# Reading a nanobody interface on a bacterial metallopeptidase domain

Our target is a bacterial protein containing a metallopeptidase domain, and our binder is a 125-residue nanobody.

Target sequence: MAPPVDPPAFVNIGGKRIPVVVVDAMPGRLAEYDPEKRKIKILRELLQDKQVFRDTLVHEVIHCALDLAGISFNTSGVLSEKIEEQVVTAVETLAAPAIIRVWRI

Starting nanobody: DVQLVESGGGLVNPGGSLRLSCAASGRTDNIFAMGWFRQAPGKEREFVVAITRIGITNDAVSLEGRFTISRDNAKNTVYLQINSLRPEDTAVYYCASSHSRSYFIDETGLGVDYWGQGTLVTVSS

Predicted structure:
Amino acid sequence: MAPPVDPPAFVNIGGKRIPVVVVDAMPGRLAEYDPEKRKIKILRELLQDKQVFRDTLVHEVIHCALDLAGISFNTSGVLSEKIEEQVVTAVETLAAPAIIRVWRI
Amino acid sequence: DVQLVESGGGLVNPGGSLRLSCAASGRTDNIFAMGWFRQAPGKEREFVVAITRIGITNDAVSLEGRFTISRDNAKNTVYLQINSLRPEDTAVYYCASSHSRSYFIDETGLGVDYWGQGTLVTVSS
């Protein structure tokens, strides 16, 4: 068995240090970006799989970016919650791998 | 596109057991969670149980542990074991799948991306 992921204490998003906090329970959710406290919460069980953790962290980073840009459903109501989740999922699954490859050029 | 095909439904006696299967096909590499809902005649669709690819489960509290989910990742298939069947378990059972990293598949259904066609379970009275 691979060892659990050792998560970063924070990620830099738009010039801000956003804490990454591991939690033991989170009703209805596997992970969450909290716009009030500007932190990312991830359920401890996700640390058992490096790829799942990374993909999940990317997902929440994108939510944070939308919040910082002022267009998140929590911030301005420009996006509905359902549409925001669809956008974030599309960026995570379709774009993020390509972005990483492009960035390494 | 993901297609979900349920099987294993049928007529059973009260107190019996049944095992349902749901096989996923298509673009299955994105599936993070799979689960089961049911809809009895004249009622709204009700969450039963779900499981993620890494084994995190979410069970409907009202069903008191009579429903057990398991998965075979190699076959992209989940199973629903139903024990101690009661007439009120008569319903069409639907498979659901999700690639969401943020939400459980749960009572809200917010995380569900694809639905199966359903398989009928009838518990005789």

We number each chain sequentially, without an antibody numbering scheme. The target's site combines a loop-and-strand stretch, G28 to E32, with helices carrying hydrophobic L46 and V52 and many acidic residues, including D55, E60, E81, E85 and E92.

All the structures and binding outcomes here are computed, and none has been measured. Each candidate mutates the working design, our leader so far, and is compared with it.

## 1. H99N

We begin in CDR3, where H99 rests against target T89. H99N is a probable improvement in binding, so we keep it.

The asparagine only grazes T89, but binder S102 gains backbone hydrogen bonds with target R29 and A31, and binder T52 meets target L30. Binder Y103 and F104 give up some contacts. The smaller side chain may let CDR3 settle differently.

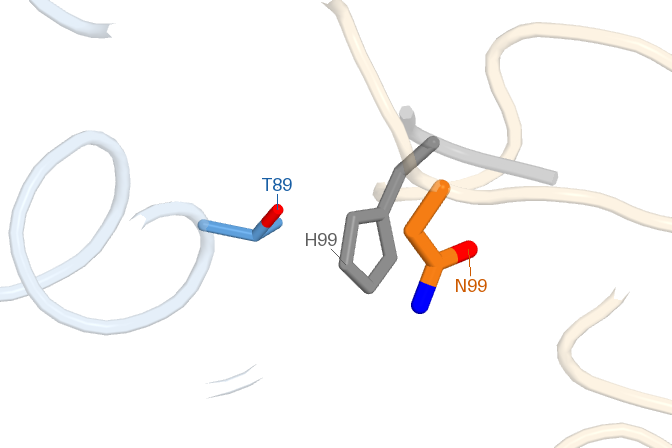
H99N near target T89, with the old side chain in gray, the new one in orange and target residues in blue. Only one of the repeated predictions is pictured each time, with dashes for its possible hydrogen bonds; the text follows the consensus of the predictions, so the two can differ.

## 2. N30G+L110I

N30, in CDR1, has no stable target contact, while L110, in CDR3, hydrogen-bonds through its backbone to target K82. Introduced together, these mutations are predicted to improve binding, and both join the working design.

G30 stays off the target and I110 keeps the bond. The contacts don't explain the gain, and we cannot credit either mutation alone.

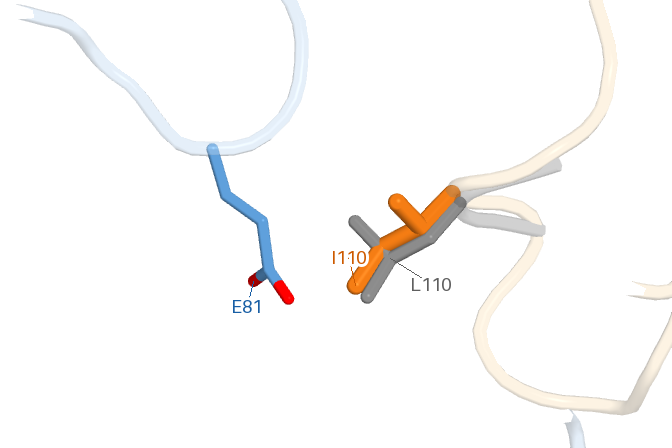
L110I beside target E81.

## 3. S100G

Binder S100 lies against target E85 and hydrogen-bonds to it. With S100G in place, the modelled binding is far worse than the working design's.

No reliable bound arrangement emerges. Glycine removes the hydroxyl and loosens the backbone, and either could unsettle the loop.

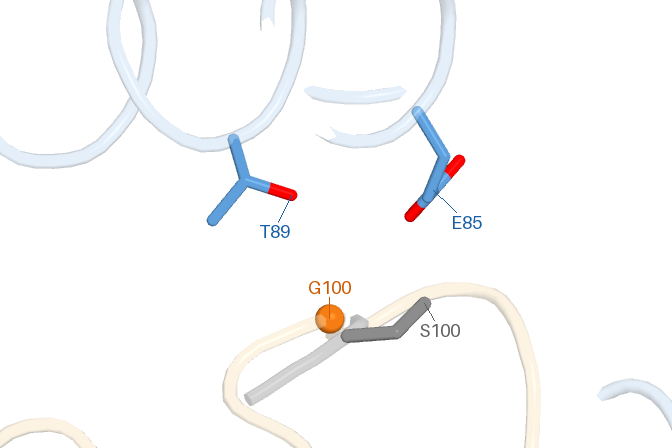
S100G with target E85 and T89.

## 4. F104H

Binder F104 makes a backbone hydrogen bond with target G28 and, in the working design, touches R29 and L30. The predicted effect of F104H on binding is positive, and we carry it forward.

Histidine keeps the bond and sits against G28 and L30. Binder I56 now reaches target L30, and binder R101 packs against target D55. A smaller, more polar ring may fit this loop more comfortably.

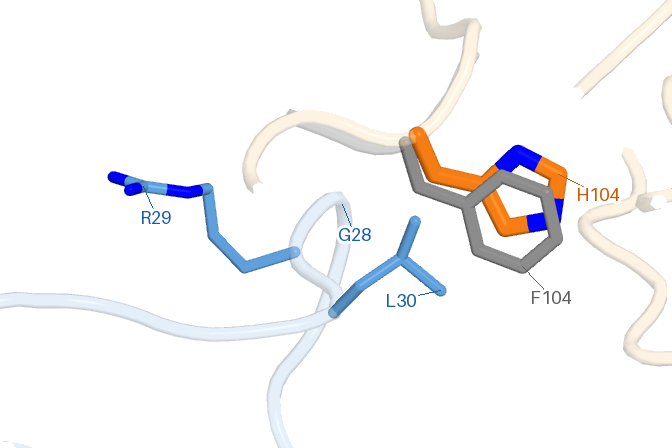
F104H with target G28, R29 and L30.

## 5. R53K

In CDR2, R53 just brushes target V52. For R53K, we expect binding to hold, and the working design keeps its arginine.

Lysine makes no lasting contact. The swap preserves the charge at a position that probably contributes little.

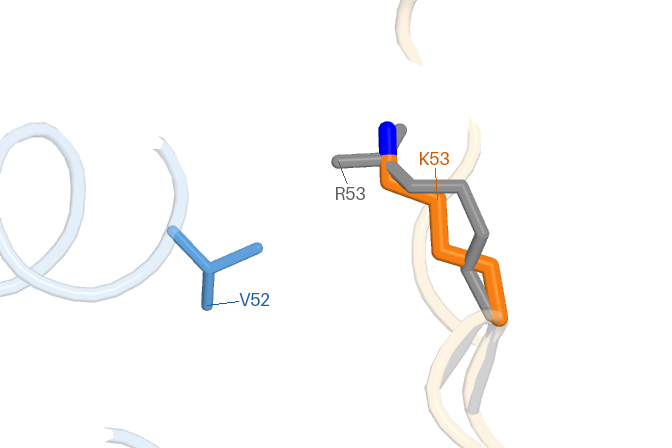
R53K near target V52.

## 6. S102A

Binder S102 hydrogen-bonds to target R29, E60 and the A31 backbone, pairs its own backbone with R29 to A31, and leans on H59. Under S102A, predicted affinity drops sharply.

Alanine keeps the backbone bonds, but the side-chain bonds vanish, and binder R101 slips off target H59. Since only a hydroxyl is removed, we can infer that this group matters greatly.

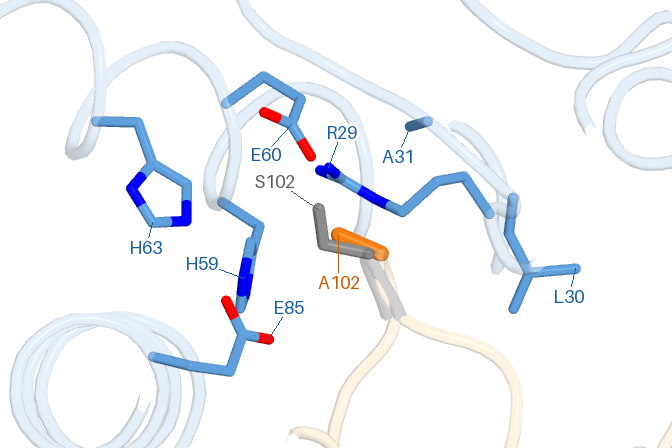
S102A among target R29, L30, A31, H59 and E60.

## 7. Y103L

Binder Y103 lies against target R29, E81 and E85, with a hydrogen bond to E81. Y103L is a probable impairment to binding.

Leucine still touches R29 and E85 but loses E81. Binder R101 also leaves target H59, and binder S102 loses its backbone bond to R29. Tyrosine's reach and polar tip seem to support its neighbours too.

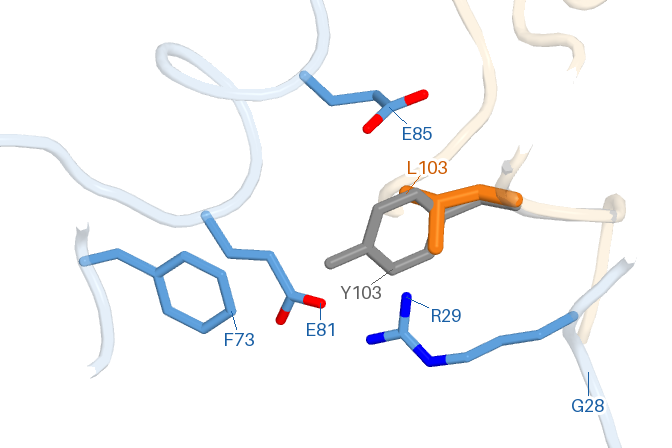
Y103L with target R29, F73, E81 and E85.

## 8. H104Y+I110R

Binder H104 contacts target G28 and L30, while I110 touches target E81 and bonds through its backbone to K82. Introduced together, the mutations are predicted to impair binding severely.

Y104 keeps the old contacts and adds R29, but R110 loses E81 and only skims K82. Binder T52 and I56 leave target L30, and binder R101 packs less on D55. New bonds, including a salt bridge from binder D113 to K82, don't compensate. Arginine near lysine may be unfavorable, though we cannot separate the two mutations.

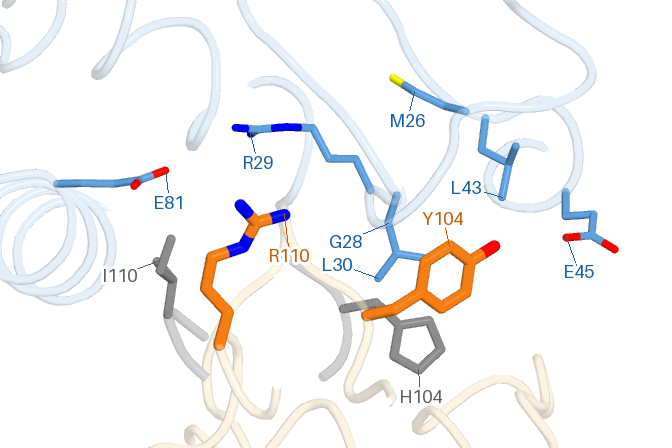
H104Y+I110R with target G28, R29, L30 and E81.

## 9. H104D

Now we change only H104, with its contacts to target G28 and L30. With H104D in place, the target is predicted to be engaged less well.

Aspartate retains those contacts, yet binder I56 loses target L30. That contact arrived with histidine, so a compact ring may help organize this corner in a way a short acid cannot.

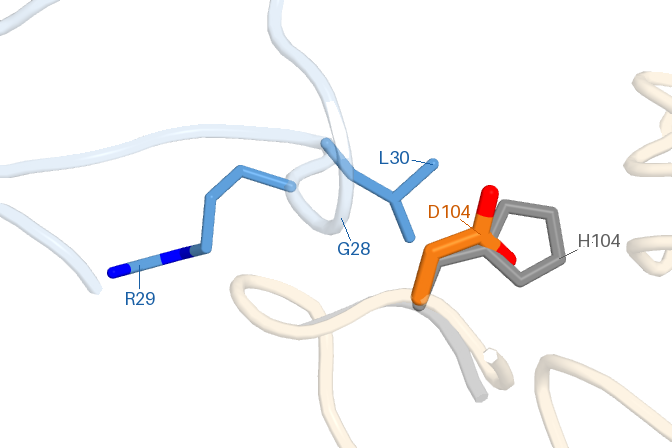
H104D with target G28, R29 and L30.

## 10. Y103E

We return to binder Y103, which spans target R29, E81 and E85. The computed effect of Y103E on binding is strongly negative.

The nanobody finds no convincing placement. Glutamate would bring negative charge beside two target glutamates, so repulsion is a likely cause, along with losing the ring.

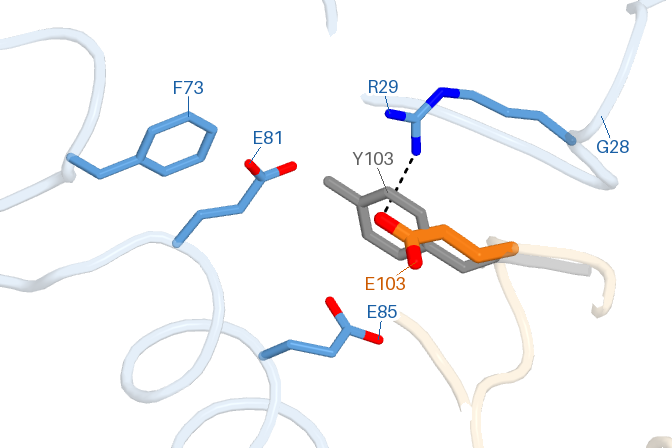
Y103E with target R29, E81 and E85.

## 11. S102V+I110F

Binder S102 bonds with target R29 to A31 and E60, and I110 contacts target E81 and K82. For this pair, we expect binding to fall steeply.

F110 keeps its predecessor's contacts and adds packing on K82. V102 retains only the L30 backbone bond and H59 contact, and binder S100 loses target E85. Given the alanine result, valine is the likelier culprit, though it isn't tested alone.

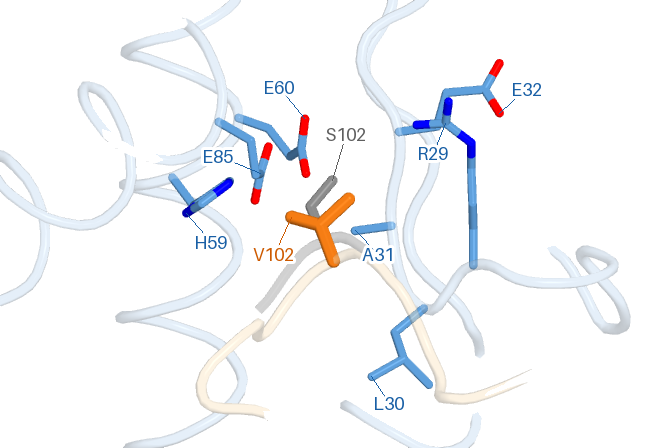
S102V among target R29, L30, A31, H59 and E60.

## 12. F32S+Y103I

In CDR1, F32 covers target L30 and V52, while binder Y103 reaches target R29, E81 and E85. Under F32S+Y103I, modelled affinity goes far down.

S32 hardly reaches L30 and leaves V52. Like leucine, I103 loses E81, and binder S102 again drops its backbone bond to R29. Losing either aromatic ring could contribute.

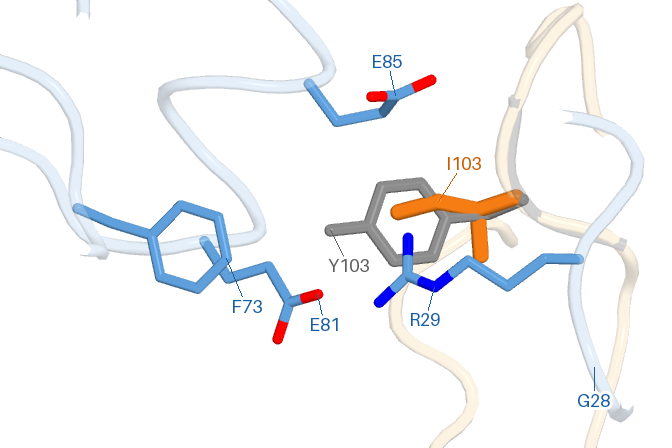
Y103I with target R29, E81 and E85.

## 13. S102L+Y103D

Here two neighbours change: binder S102, bonded to target R29 to A31 and E60, and Y103, bonded to target E81. S102L+Y103D is a probable major impairment to binding.

The nanobody docks differently, with L102 making no consistent contact and D103 just grazing target T89. Bulk in the serine's place and an acid near glutamates may each disfavor the original arrangement.

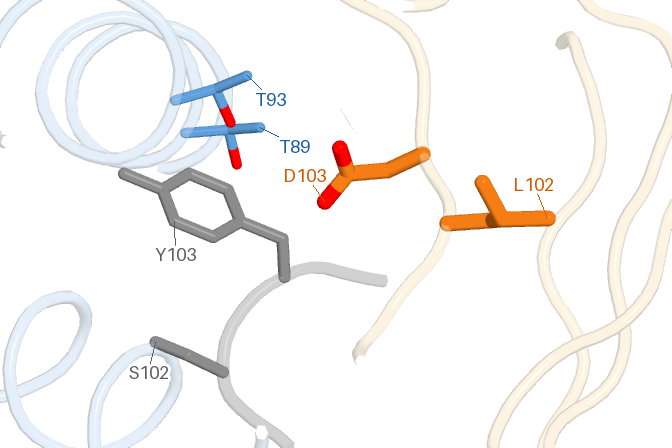
S102L+Y103D with target T89 and T93, the old binder overlaid on the new pose.

## 14. V112W

Binder V112 hydrogen-bonds through its backbone to target K82. Introducing V112W is predicted to impair binding heavily.

No trustworthy complex emerges. A backbone bond needs no particular side chain, but tryptophan may be too large for the loop to hold its shape.

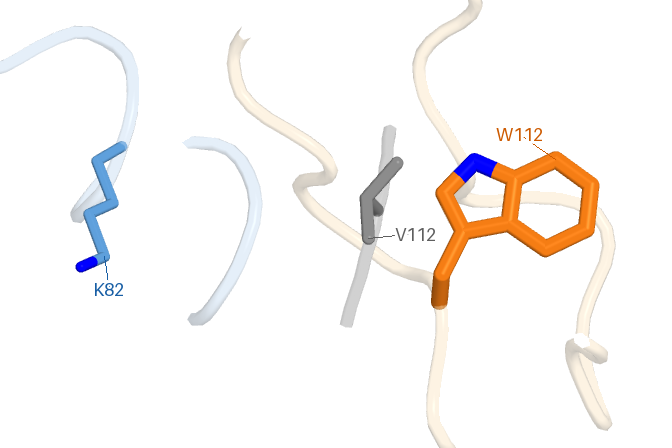
V112W beside target K82.

## 15. S100H+S102T

Binder S100 bonds to target E85, and S102 to target R29 to A31 and E60. With S100H+S102T in place, predicted binding is far weaker.

Again we have no reliable complex to inspect. Histidine adds a ring, and threonine keeps a hydroxyl but adds a methyl. Crowding is plausible, although we cannot say at which position.

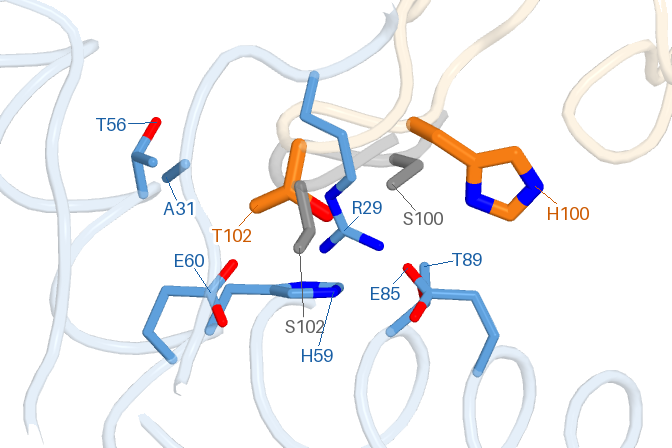
S100H+S102T with target R29, A31, H59, E60 and E85.

## 16. D113T

Binder D113 makes only glancing contact with target Q86. The predicted effect of D113T on binding is neutral, so we keep aspartate.

Threonine has no persistent target contact, suggesting that this position is peripheral.

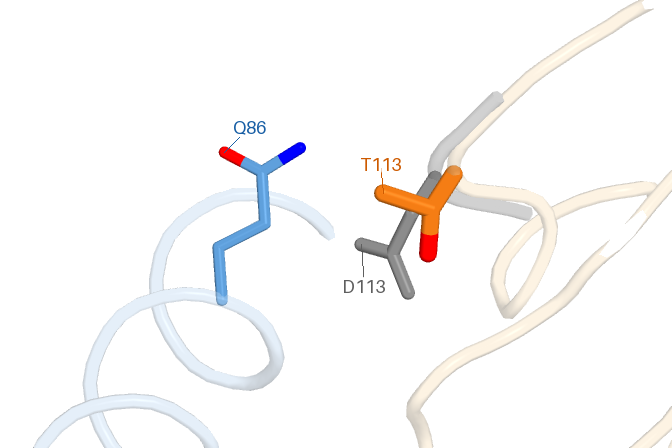
D113T near target Q86.

## What this target wants

The best design is candidate 4, carrying N30G+H99N+F104H+L110I. It is predicted to bind far better than the starting nanobody, with moderate confidence in its interface.

Final nanobody: DVQLVESGGGLVNPGGSLRLSCAASGRTDGIFAMGWFRQAPGKEREFVVAITRIGITNDAVSLEGRFTISRDNAKNTVYLQINSLRPEDTAVYYCASSNSRSYHIDETGIGVDYWGQGTLVTVSS

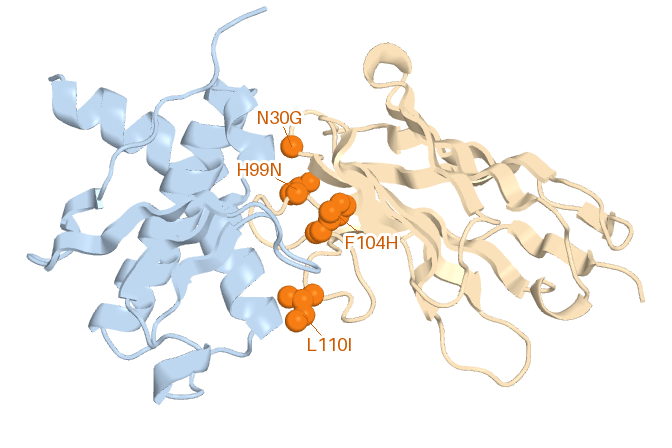
The final complex, with the target in pale blue, the binder in pale orange and the side chains changed from the start as orange spheres.

The predictions favor an interface centred on CDR3 positions 100 to 104. They want small hydroxyl side chains at binder S100 and S102, facing target E85 and E60, and tyrosine at 103 to reach target E81. Histidine does best among the residues tried at 104, and asparagine beats histidine at 99. Binder R101, never mutated here, forms salt bridges with target D55 and E92.

Around this core, binder F32, T52, I54 and I56 cover a largely hydrophobic patch including target L30, L46 and V52. The backbones of binder G109, I110 and V112 hold target K82. Binder positions 53 and 113 tolerate the swaps tried.

The predictions argue against removing either serine's hydroxyl, putting an acid at 103 or 104, replacing Y103 with an aliphatic residue, or placing tryptophan at 112. Extra bulk at 100 or 102 and arginine at 110 also look risky, though we see them only in paired mutations.